# Reading a minibinder interface on a thiamine pyrophosphate enzyme domain

A tryptophan stood out from one of the target's helices, with an arginine and an aspartate on nearby loops and a stretch of alanines, glycines and leucines alongside. This site belonged to the N-terminal TPP-binding domain of a bacterial thiamine pyrophosphate enzyme, and a 65-residue, three-helix minibinder was modelled against it. All structures and binding outcomes here were predicted by computer rather than measured.

Target sequence: MTASVEAKHPETATPGAAPAASEKQWPDQVYDVLKAAGISHMSYVPDAGHTTLIRRFSADPEVVANVLTTEEEGIAVAAGSWLGGKRSVVLMQSSGVGNCINMLSLPVQARFPLLVLVTMRGEWAEFNPWQVPMGQATEASLKSIGLKVLRAETGPDLVETVAQAALMAFDADQQIAVLIGQRLLGKKKW

Starting binder: MELEIIDYFAVMEQVVEDFNRQEDSPIVKEFQEAVRKVRNSDGKITSEERRAMYKEVFLKFLEEL

Predicted structure:
């Protein structure tokens, strides 16, 4: 059985050629950075903020995309991936961080490489009040359990930040969360 | 012995489940002992050695499943 109900599909989709010198959209640039870092596993609970990464990795024949039932399951996948000699990224929304706090003790104590990208809610023009408490608590919660937390508010900053986060996670065996500011997500769909 | 990554997923999911339920589990206890050795090594255990230590624990318990 594959890691998910949906088998990874062979796709003819080609990453678009970079526009001449002008602009590749930052979600595609983040994908390129993660691919260059050797990501072969991507785990997620569906979230509109990660749409481009989910689509691109799910279509990538070199990557196993794992849909999760809860975000803490992604921590197990990341640990298993590392034990198997592979590199993974976990995608979640800020509310999903709340589902992981206790479980994050494991990678921190065992020193498993971990790279999590978190789309932030509850901080910028948020219309869903249930997102606000965890959104406001996300950074503090991650820091308190022992993750290194990086944050980006613009596309270029995010691309650079993700590249550095991948080096810290996989070359230095650190536990890294990159917070993607809601203001960035609201200006452009991911 | 080299295990398939899916076998590591199975073991790690069991470890996570036992951890969340705070059950008295031999695999969790063995894994915690390995973690304690890593933490007490003052960085002398390399990343590759750490991975090998954890794989040895998990391989043992996969053979018992």
């Amino acid at each position: 059985m594959t890691a998910s109900v949906e088998a990874k599909h062979p796709e003819t989709a080609t990453p678009g050629a970079a526009p001449a010198a002008s602009e590749k959209q930052w979600p595609d640039q983040v994908y390129d950075v993660l691919k260059a870092a050797g990501i072969s596993h991507m785990s997620y609970v569906p979230d509109a903020g990660h749409t481009t990464l989910i689509r691109r990795f799910s279509a990538d024949p070199e990557v196993v995309a794992n849909v999760l039932t809860t975000e803490e399951e992604g921590i197990a996948v990341a640990a298993g991936s590392w034990l198997g000699g592979k590199r993974s990224v976990v995608l979640m929304q800020s509310s999903g961080v709340g589902n992981c706090i206790n479980m994050l003790s494991l990678p921190v104590q065992a020193r498993f490489p971990l790279l999590v990208l978190v789309t932030m809610r509850g901080e910028w023009a948020e219309f869903n009040p249930w997102q606000v408490p965890m959104g406001q608590a996300t950074e503090a919660s991650l820091k308190s359990i022992g993750l290194k937390v990086l944050r980006a508010e613009t596309g270029p900053d995010l691309v650079e930040t993700v590249a550095q986060a991948a080096l810290m996670a996989f070359d230095a065996d650190q536990q890294i969360a990159v917070l993607i500011g809601q203001r960035l997500l609201g200006k452009k769909k991911w | 012995m080299e295990l398939e990554i899916i076998d590591y997923f199975a073991v790690m999911e069991q470890v996570v489940e036992d951890f969340n339920r705070q059950e008295d589990s031999p695999i969790v206890k063995e894994f915690q002992e390995a973690v304690r050795k890593v933490r007490n090594s003052d960085g002398k255990i390399t990343s590759e050695e750490r991975r090998a230590m954890y794989k040895e624990v998990f391989l043992k318990f996969l053979e018992e499943l």

In each round, a script made one swap in the parent, the best design up to that point, and the variant was compared with it.

## Round 1: R50K

R50K, in the binder's third helix, improved predicted binding. The arginine had formed a salt bridge with target D173, hydrogen-bonded to the backbone of target R111, and rested against W82 and R111. Lysine kept both polar links and the W82 contact but no longer lay against R111. Elsewhere, binder R39 gained hydrogen bonds to target Q109, while binder K55 lost touch with L83. A smaller cationic tip may have fitted more easily between an acid and another positive side chain. The variant became the parent.

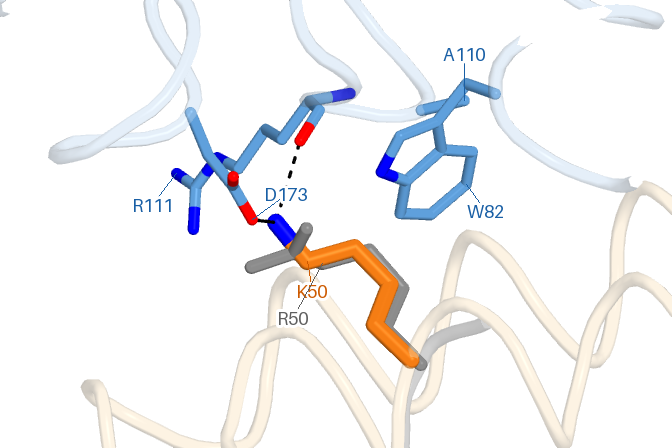
R50K beside target W82, R111 and D173, with the old side chain in gray, the new one in orange and target residues in blue. In every panel, a dashed line is a polar contact in that particular model; the text follows the consensus of the predictions, so the two can differ.

## Round 2: F9I

With F9I in the first helix, the design outperformed the parent in silico. Phenylalanine had lain across target E73, A76 and V77, whereas isoleucine sat on V77 and G80. Binder I5, V16 and F19 picked up contacts with G84, A76 and M103, respectively, although binder M12 left L106 and N20 lost a hydrogen bond to N102. A compact hydrophobe plausibly let the two helices settle together better than a ring did. I9 was carried forward with K50.

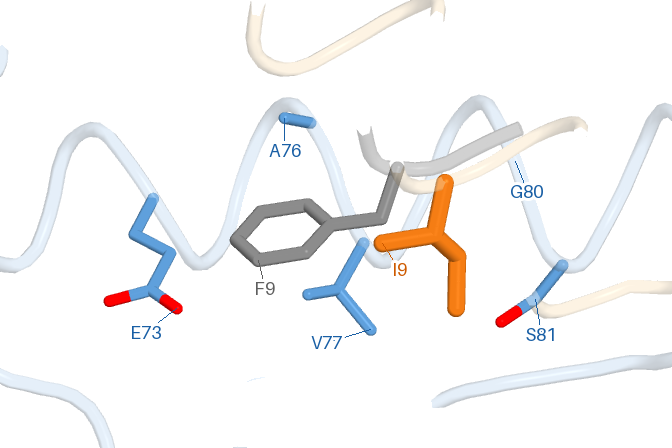
F9I with target E73, A76, V77 and G80.

## Round 3: I5L

I5L was predicted to be harmful. Near the start of the first helix, isoleucine had touched target H41, G84 and K86. Leucine kept H41 and K86 but traded G84 for S81, and the salt bridge from binder D42 to target R111 disappeared. Since the two side chains are isomers, shape was the likely issue: leucine branches farther from the backbone. The parent kept I5.

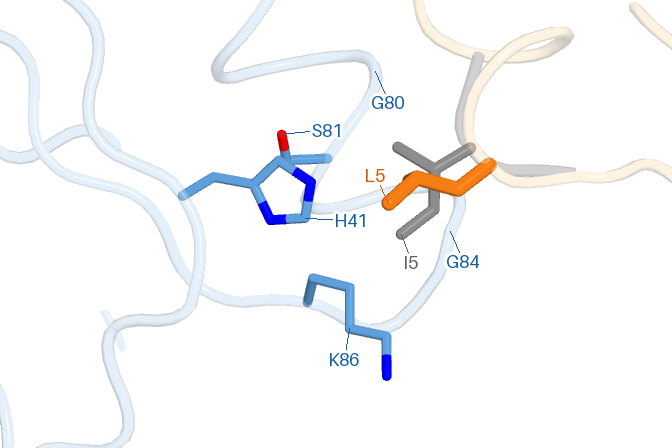
I5L among target H41, S81, G84 and K86.

## Round 4: Y8E

Predicted binding fell with Y8E, one turn along the same helix. Glutamate reached the same target residues as tyrosine, G80, L83 and G84, and binder M12 added a contact with G80. The difference was probably chemical. Glycines leave a flat patch that a ring can cover, whereas a carboxylate there would shed water without finding a positive partner. Y8 stayed.

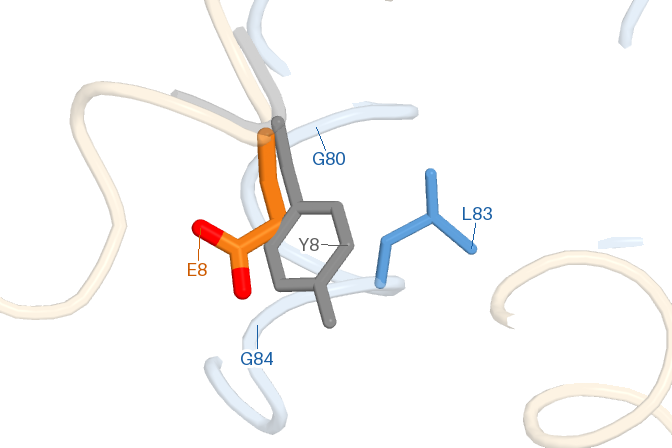
Y8E over target G80, L83 and G84.

## Round 5: S47H

The S47H variant was inferior by the score. Serine, in the third helix, had hydrogen-bonded to target D173; histidine kept that bond and also leaned on the aspartate. Binder R51 gained a bond to the L83 backbone, but I5 lost G84 and the D42–R111 bridge opened. The larger ring may have nudged the binder out of position, and serine was retained.

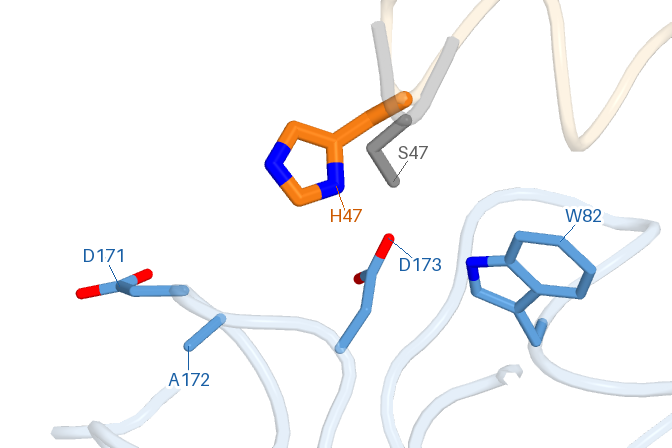
S47H near target W82 and D173.

## Round 6: R39K

R39K, in the second helix, underperformed in silico. Arginine had rested on target Q109 and hydrogen-bonded to its backbone, despite the nearby positive charge of R111. Lysine bonded to the Q109 side chain instead and lay against R111, and the D42 bridge was lost. Charge alone was evidently not enough; arginine's reach and broad hydrogen-bonding tip seemed to matter. R39 remained.

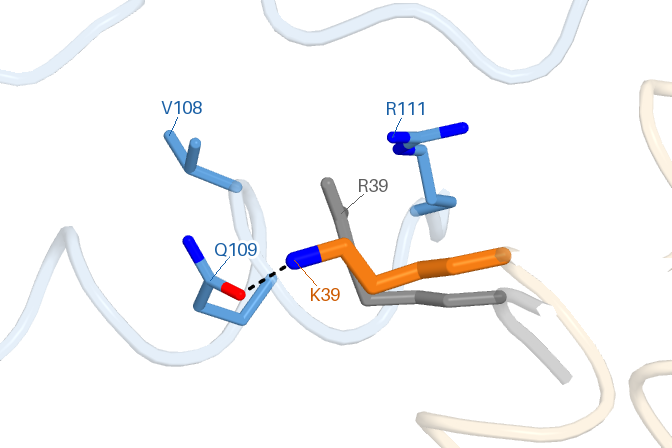
R39K beside target Q109 and R111.

## Round 7: K55N

Making K55N in the third helix reduced predicted binding. In this parent, lysine lay against target L83, and asparagine replaced that contact with a hydrogen bond to the L83 backbone. Binder M12 and Y54 gained contacts with L106 and F112, while I5 lost G84. Lysine's long hydrocarbon stem probably suited the leucine better than a short amide did, so it was kept.

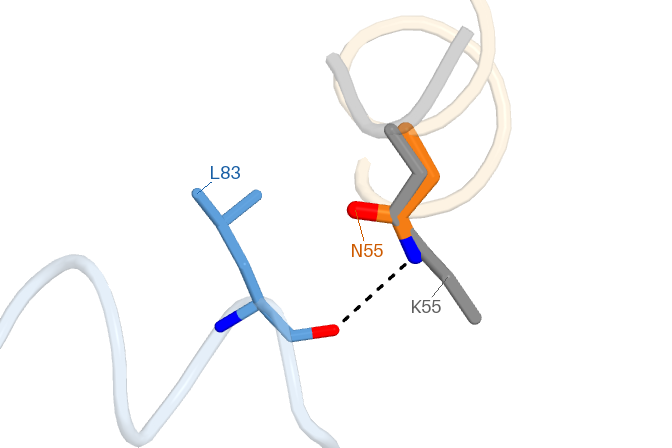
K55N next to target L83.

## Round 8: K50L

K50L sharply reduced predicted binding. Leucine touched target W82 and R111, as lysine did in this parent's model, but could form neither the D173 salt bridge nor the bond to the R111 backbone. Binder V38 came against R111, while R39 lost its backbone bond to Q109 and D42 lost its bridge. Position 50 appeared to need a charged donor, and the parent kept its lysine.

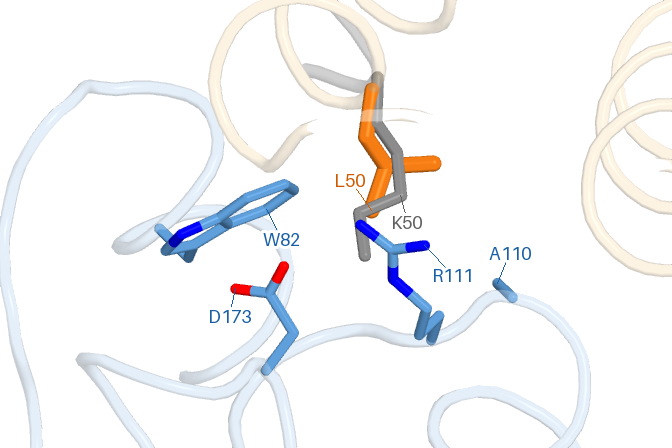
K50L with target W82, R111 and D173.

## Round 9: F31Y

F31Y proved harmful in the prediction. The second-helix phenylalanine had covered target L106 and A110. Tyrosine kept both, reached F112 and hydrogen-bonded to the L106 backbone, although binder R39 no longer rested on Q109. The contacts did not readily explain the result; burying a hydroxyl among nonpolar residues may have cost more than its bond returned. F31 stayed.

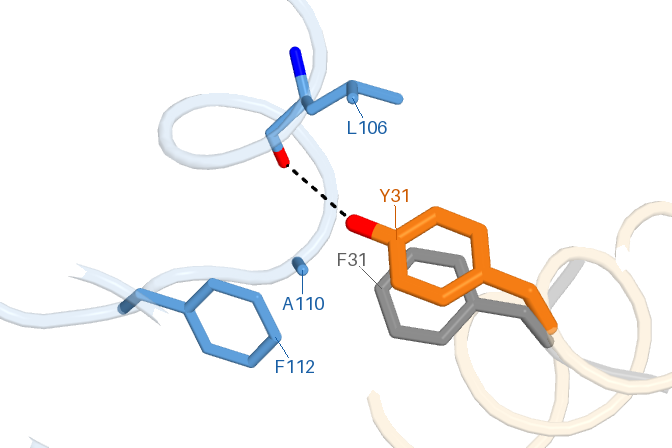
F31Y against target L106, A110 and F112.

## Round 10: R51L

By the score, R51L was inferior to the parent. This third-helix arginine had lain along target W82 and L83 while hydrogen-bonding to the W82 backbone. Leucine preserved the nonpolar contacts but could not make the bond. Binder K55 also lost L83, while F31 and Y54 reached F112. The position seemed to favor a long stem with a donor at its end, and R51 was retained.

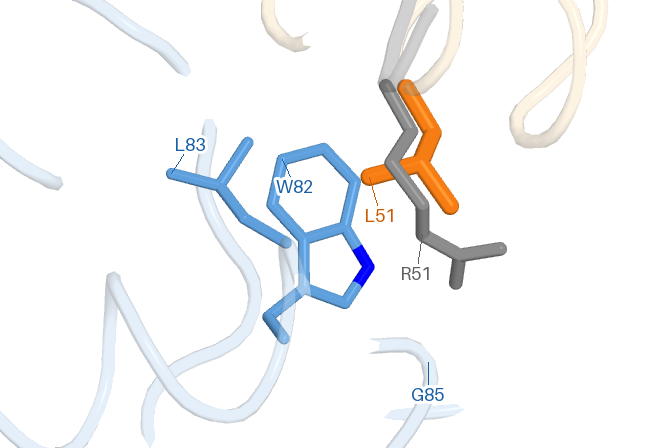
R51L alongside target W82 and L83.

## Round 11: K50D

K50D was predicted to be very harmful. The variant could not be placed reliably on the target, so its contacts could not be read. Aspartate would bring a negative charge toward target D173 and could not donate to the R111 backbone. That fitted the earlier pattern, in which lysine and arginine made both links and leucine made neither. The swap was discarded.

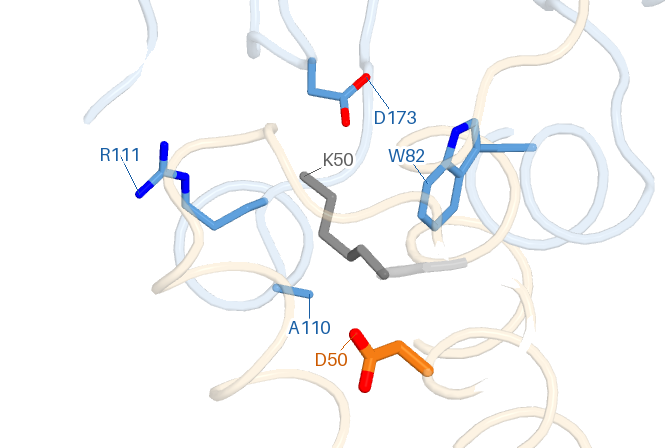
K50D, with the variant laid onto the earlier design's pose, near target W82, R111 and D173.

## Round 12: M12Q

M12Q underperformed by a wide margin in silico. Methionine, on the first helix, had nestled against target A76, A79 and L83. Glutamine kept the alanines but traded L83 for L106. Binder I5, V16 and F19 lost contacts along that helix, although R39 gained a bond to the V108 backbone and Y54 reached F112. An amide of similar length probably sat poorly in this nonpolar patch. M12 remained.

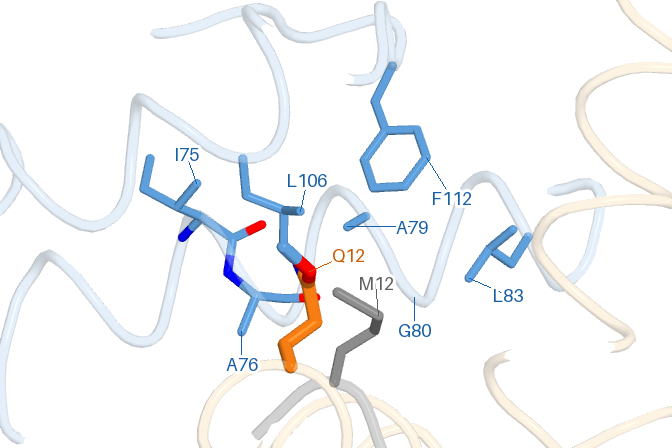
M12Q among target A76, A79, L83 and L106.

## Round 13: M12N

Predicted binding was also reduced by M12N. Asparagine only grazed target A76, giving up methionine's contacts with A79 and L83. Binder I5 lost G84, F19 lost M103, and the D42 bridge opened. Both amides thus pointed to a need for hydrophobic bulk. Asparagine may have done less harm than glutamine because it carried its polar group less deeply into the patch. Methionine was kept.

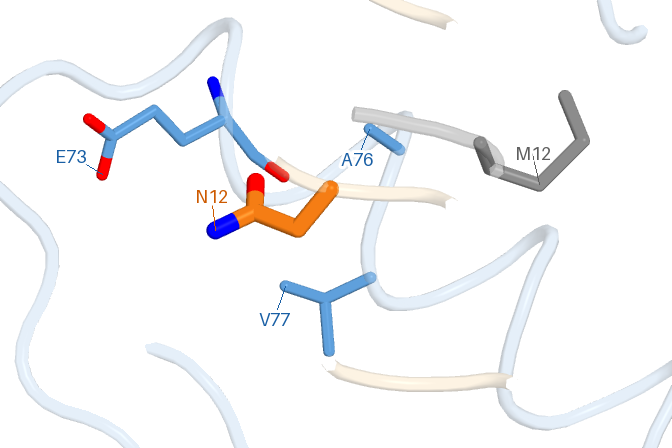
M12N, with the old binder laid onto the new pose, near target E73, A76 and V77.

## Round 14: R39Y

R39Y was far inferior by the score. Tyrosine rested on target R111 but lost arginine's whole engagement with Q109, including the backbone bond, and the D42 bridge went too. Removing the like charge beside R111 did not compensate. Lysine had kept a bond to Q109 and suffered less, which suggested that holding Q109 was this position's main job. The parent kept R39.

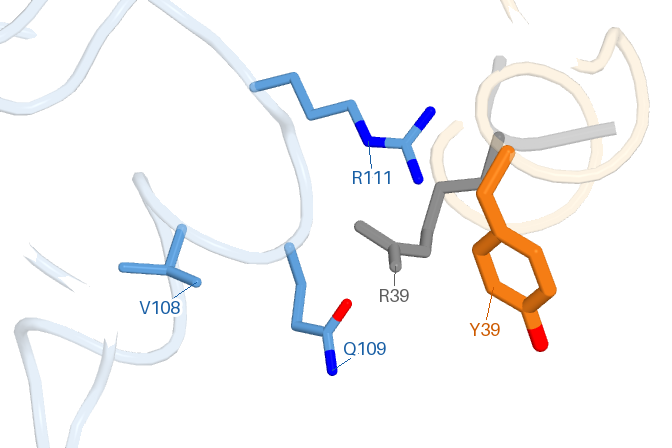
R39Y with target V108, Q109 and R111.

## Round 15: K55E

The K55E variant underperformed in silico. Glutamate scarcely reached target L83, where lysine had made contact. Binder R51 moved its backbone bond from W82 to L83, E13 lost A76, and M12 gained G80. As with asparagine, a shorter polar side chain apparently covered the leucine less well, though the reversed charge may also have contributed. K55 stayed.

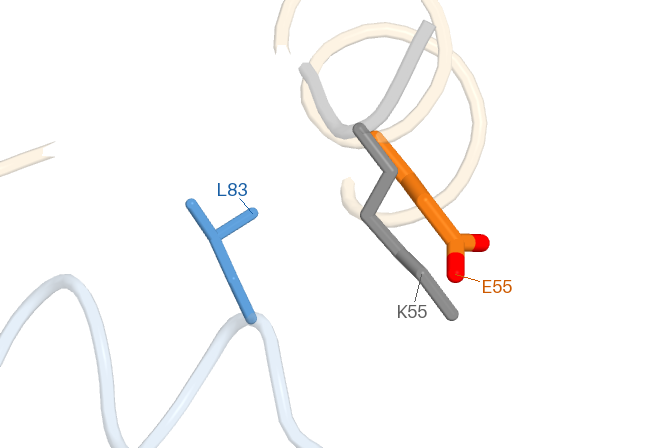
K55E next to target L83.

## Round 16: F31I

F31I lowered predicted binding. Isoleucine merely brushed target L106 and missed A110, both of which phenylalanine had covered. The I5–G84 contact and D42 bridge also disappeared. Taken with the tyrosine result, this suggested that the position needed a ring's reach without a polar tip. F31 was retained.

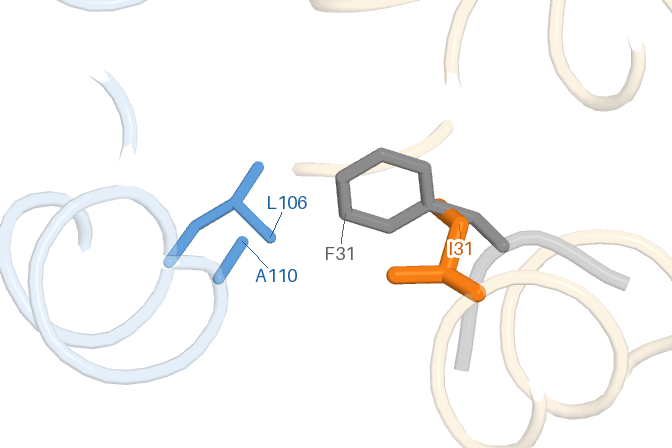
F31I facing target L106 and A110.

## Round 17: I5T

I5T was predicted to be helpful. Threonine kept isoleucine's contacts with target H41 and K86 and gave up G84, so no new contact explained the gain. Threonine branches at the beta carbon, like isoleucine and unlike leucine, and its smaller, more polar side chain may have suited the histidine and lysine. This variant became the parent.

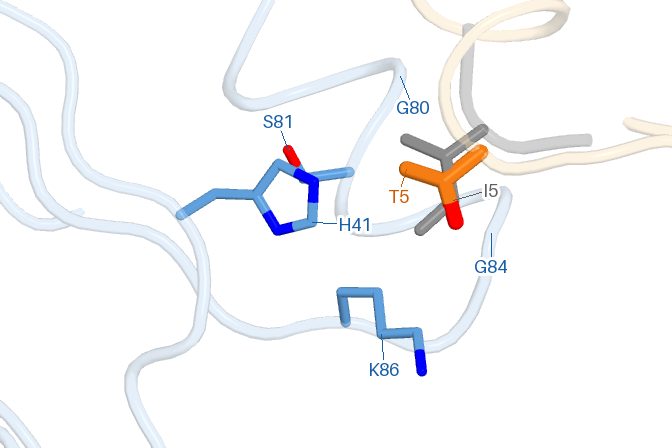
I5T among target H41, G84 and K86.

## Round 18: D42Y

Predicted binding was essentially unchanged by D42Y. Aspartate, in the loop between the binder's second and third helices, had formed the salt bridge with target R111; tyrosine found no lasting partner. Binder M12 gained G80, and F31 and Y54 reached F112. Either these contacts compensated or the bridge contributed little, so its loss in earlier rounds need not have caused those declines. The parent kept D42.

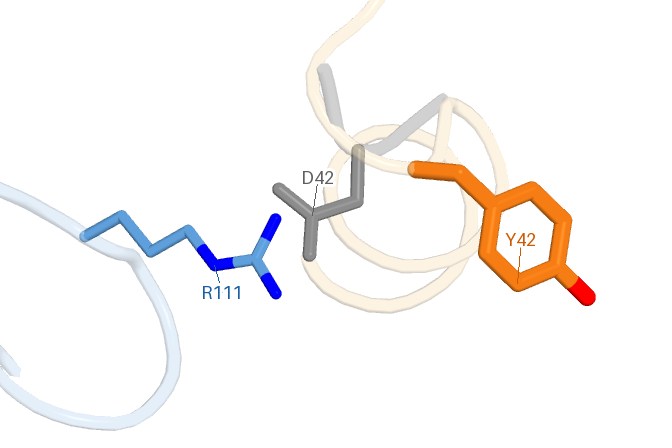
D42Y near target R111.

## The resulting design

The best design was I5T/F9I/R50K. It far outperformed the starting binder in silico, and its interface was predicted with confidence.

Final binder: MELETIDYIAVMEQVVEDFNRQEDSPIVKEFQEAVRKVRNSDGKITSEEKRAMYKEVFLKFLEEL

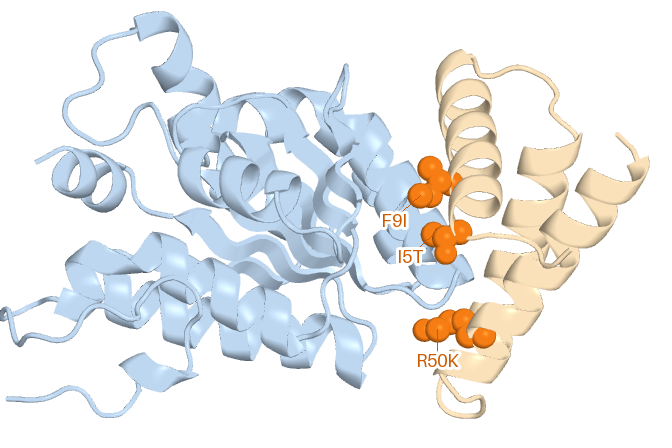
The whole final complex, with the target in pale blue, the binder in pale orange and the side chains that differ from the start as orange spheres.

## What this target wanted from a binder

The predictions favored a positive donor at binder position 50, preferably lysine, linking target D173 to the R111 backbone. They favored arginines at 39 and 51 for backbone bonds to Q109 and W82, and a small serine at 47 beside D173.

Across the nonpolar surface, they favored methionine at 12 against A76, A79 and L83, tyrosine at 8 over the glycines, compact isoleucine at 9, and phenylalanine at 31 on L106 and A110. Lysine's long stem suited position 55 beside L83, and small, beta-branched threonine suited position 5. Binder V16, F19, N20, V35, Y54 and F58 also contacted the target but were never varied, while position 42 tolerated tyrosine.

The largest predicted penalties came from leucine or aspartate at 50, glutamine at 12 and tyrosine at 39. The predictions also disfavored an acid over the glycine patch, short polar residues at 55, and added hydrogen bonds that came at the expense of a good nonpolar fit.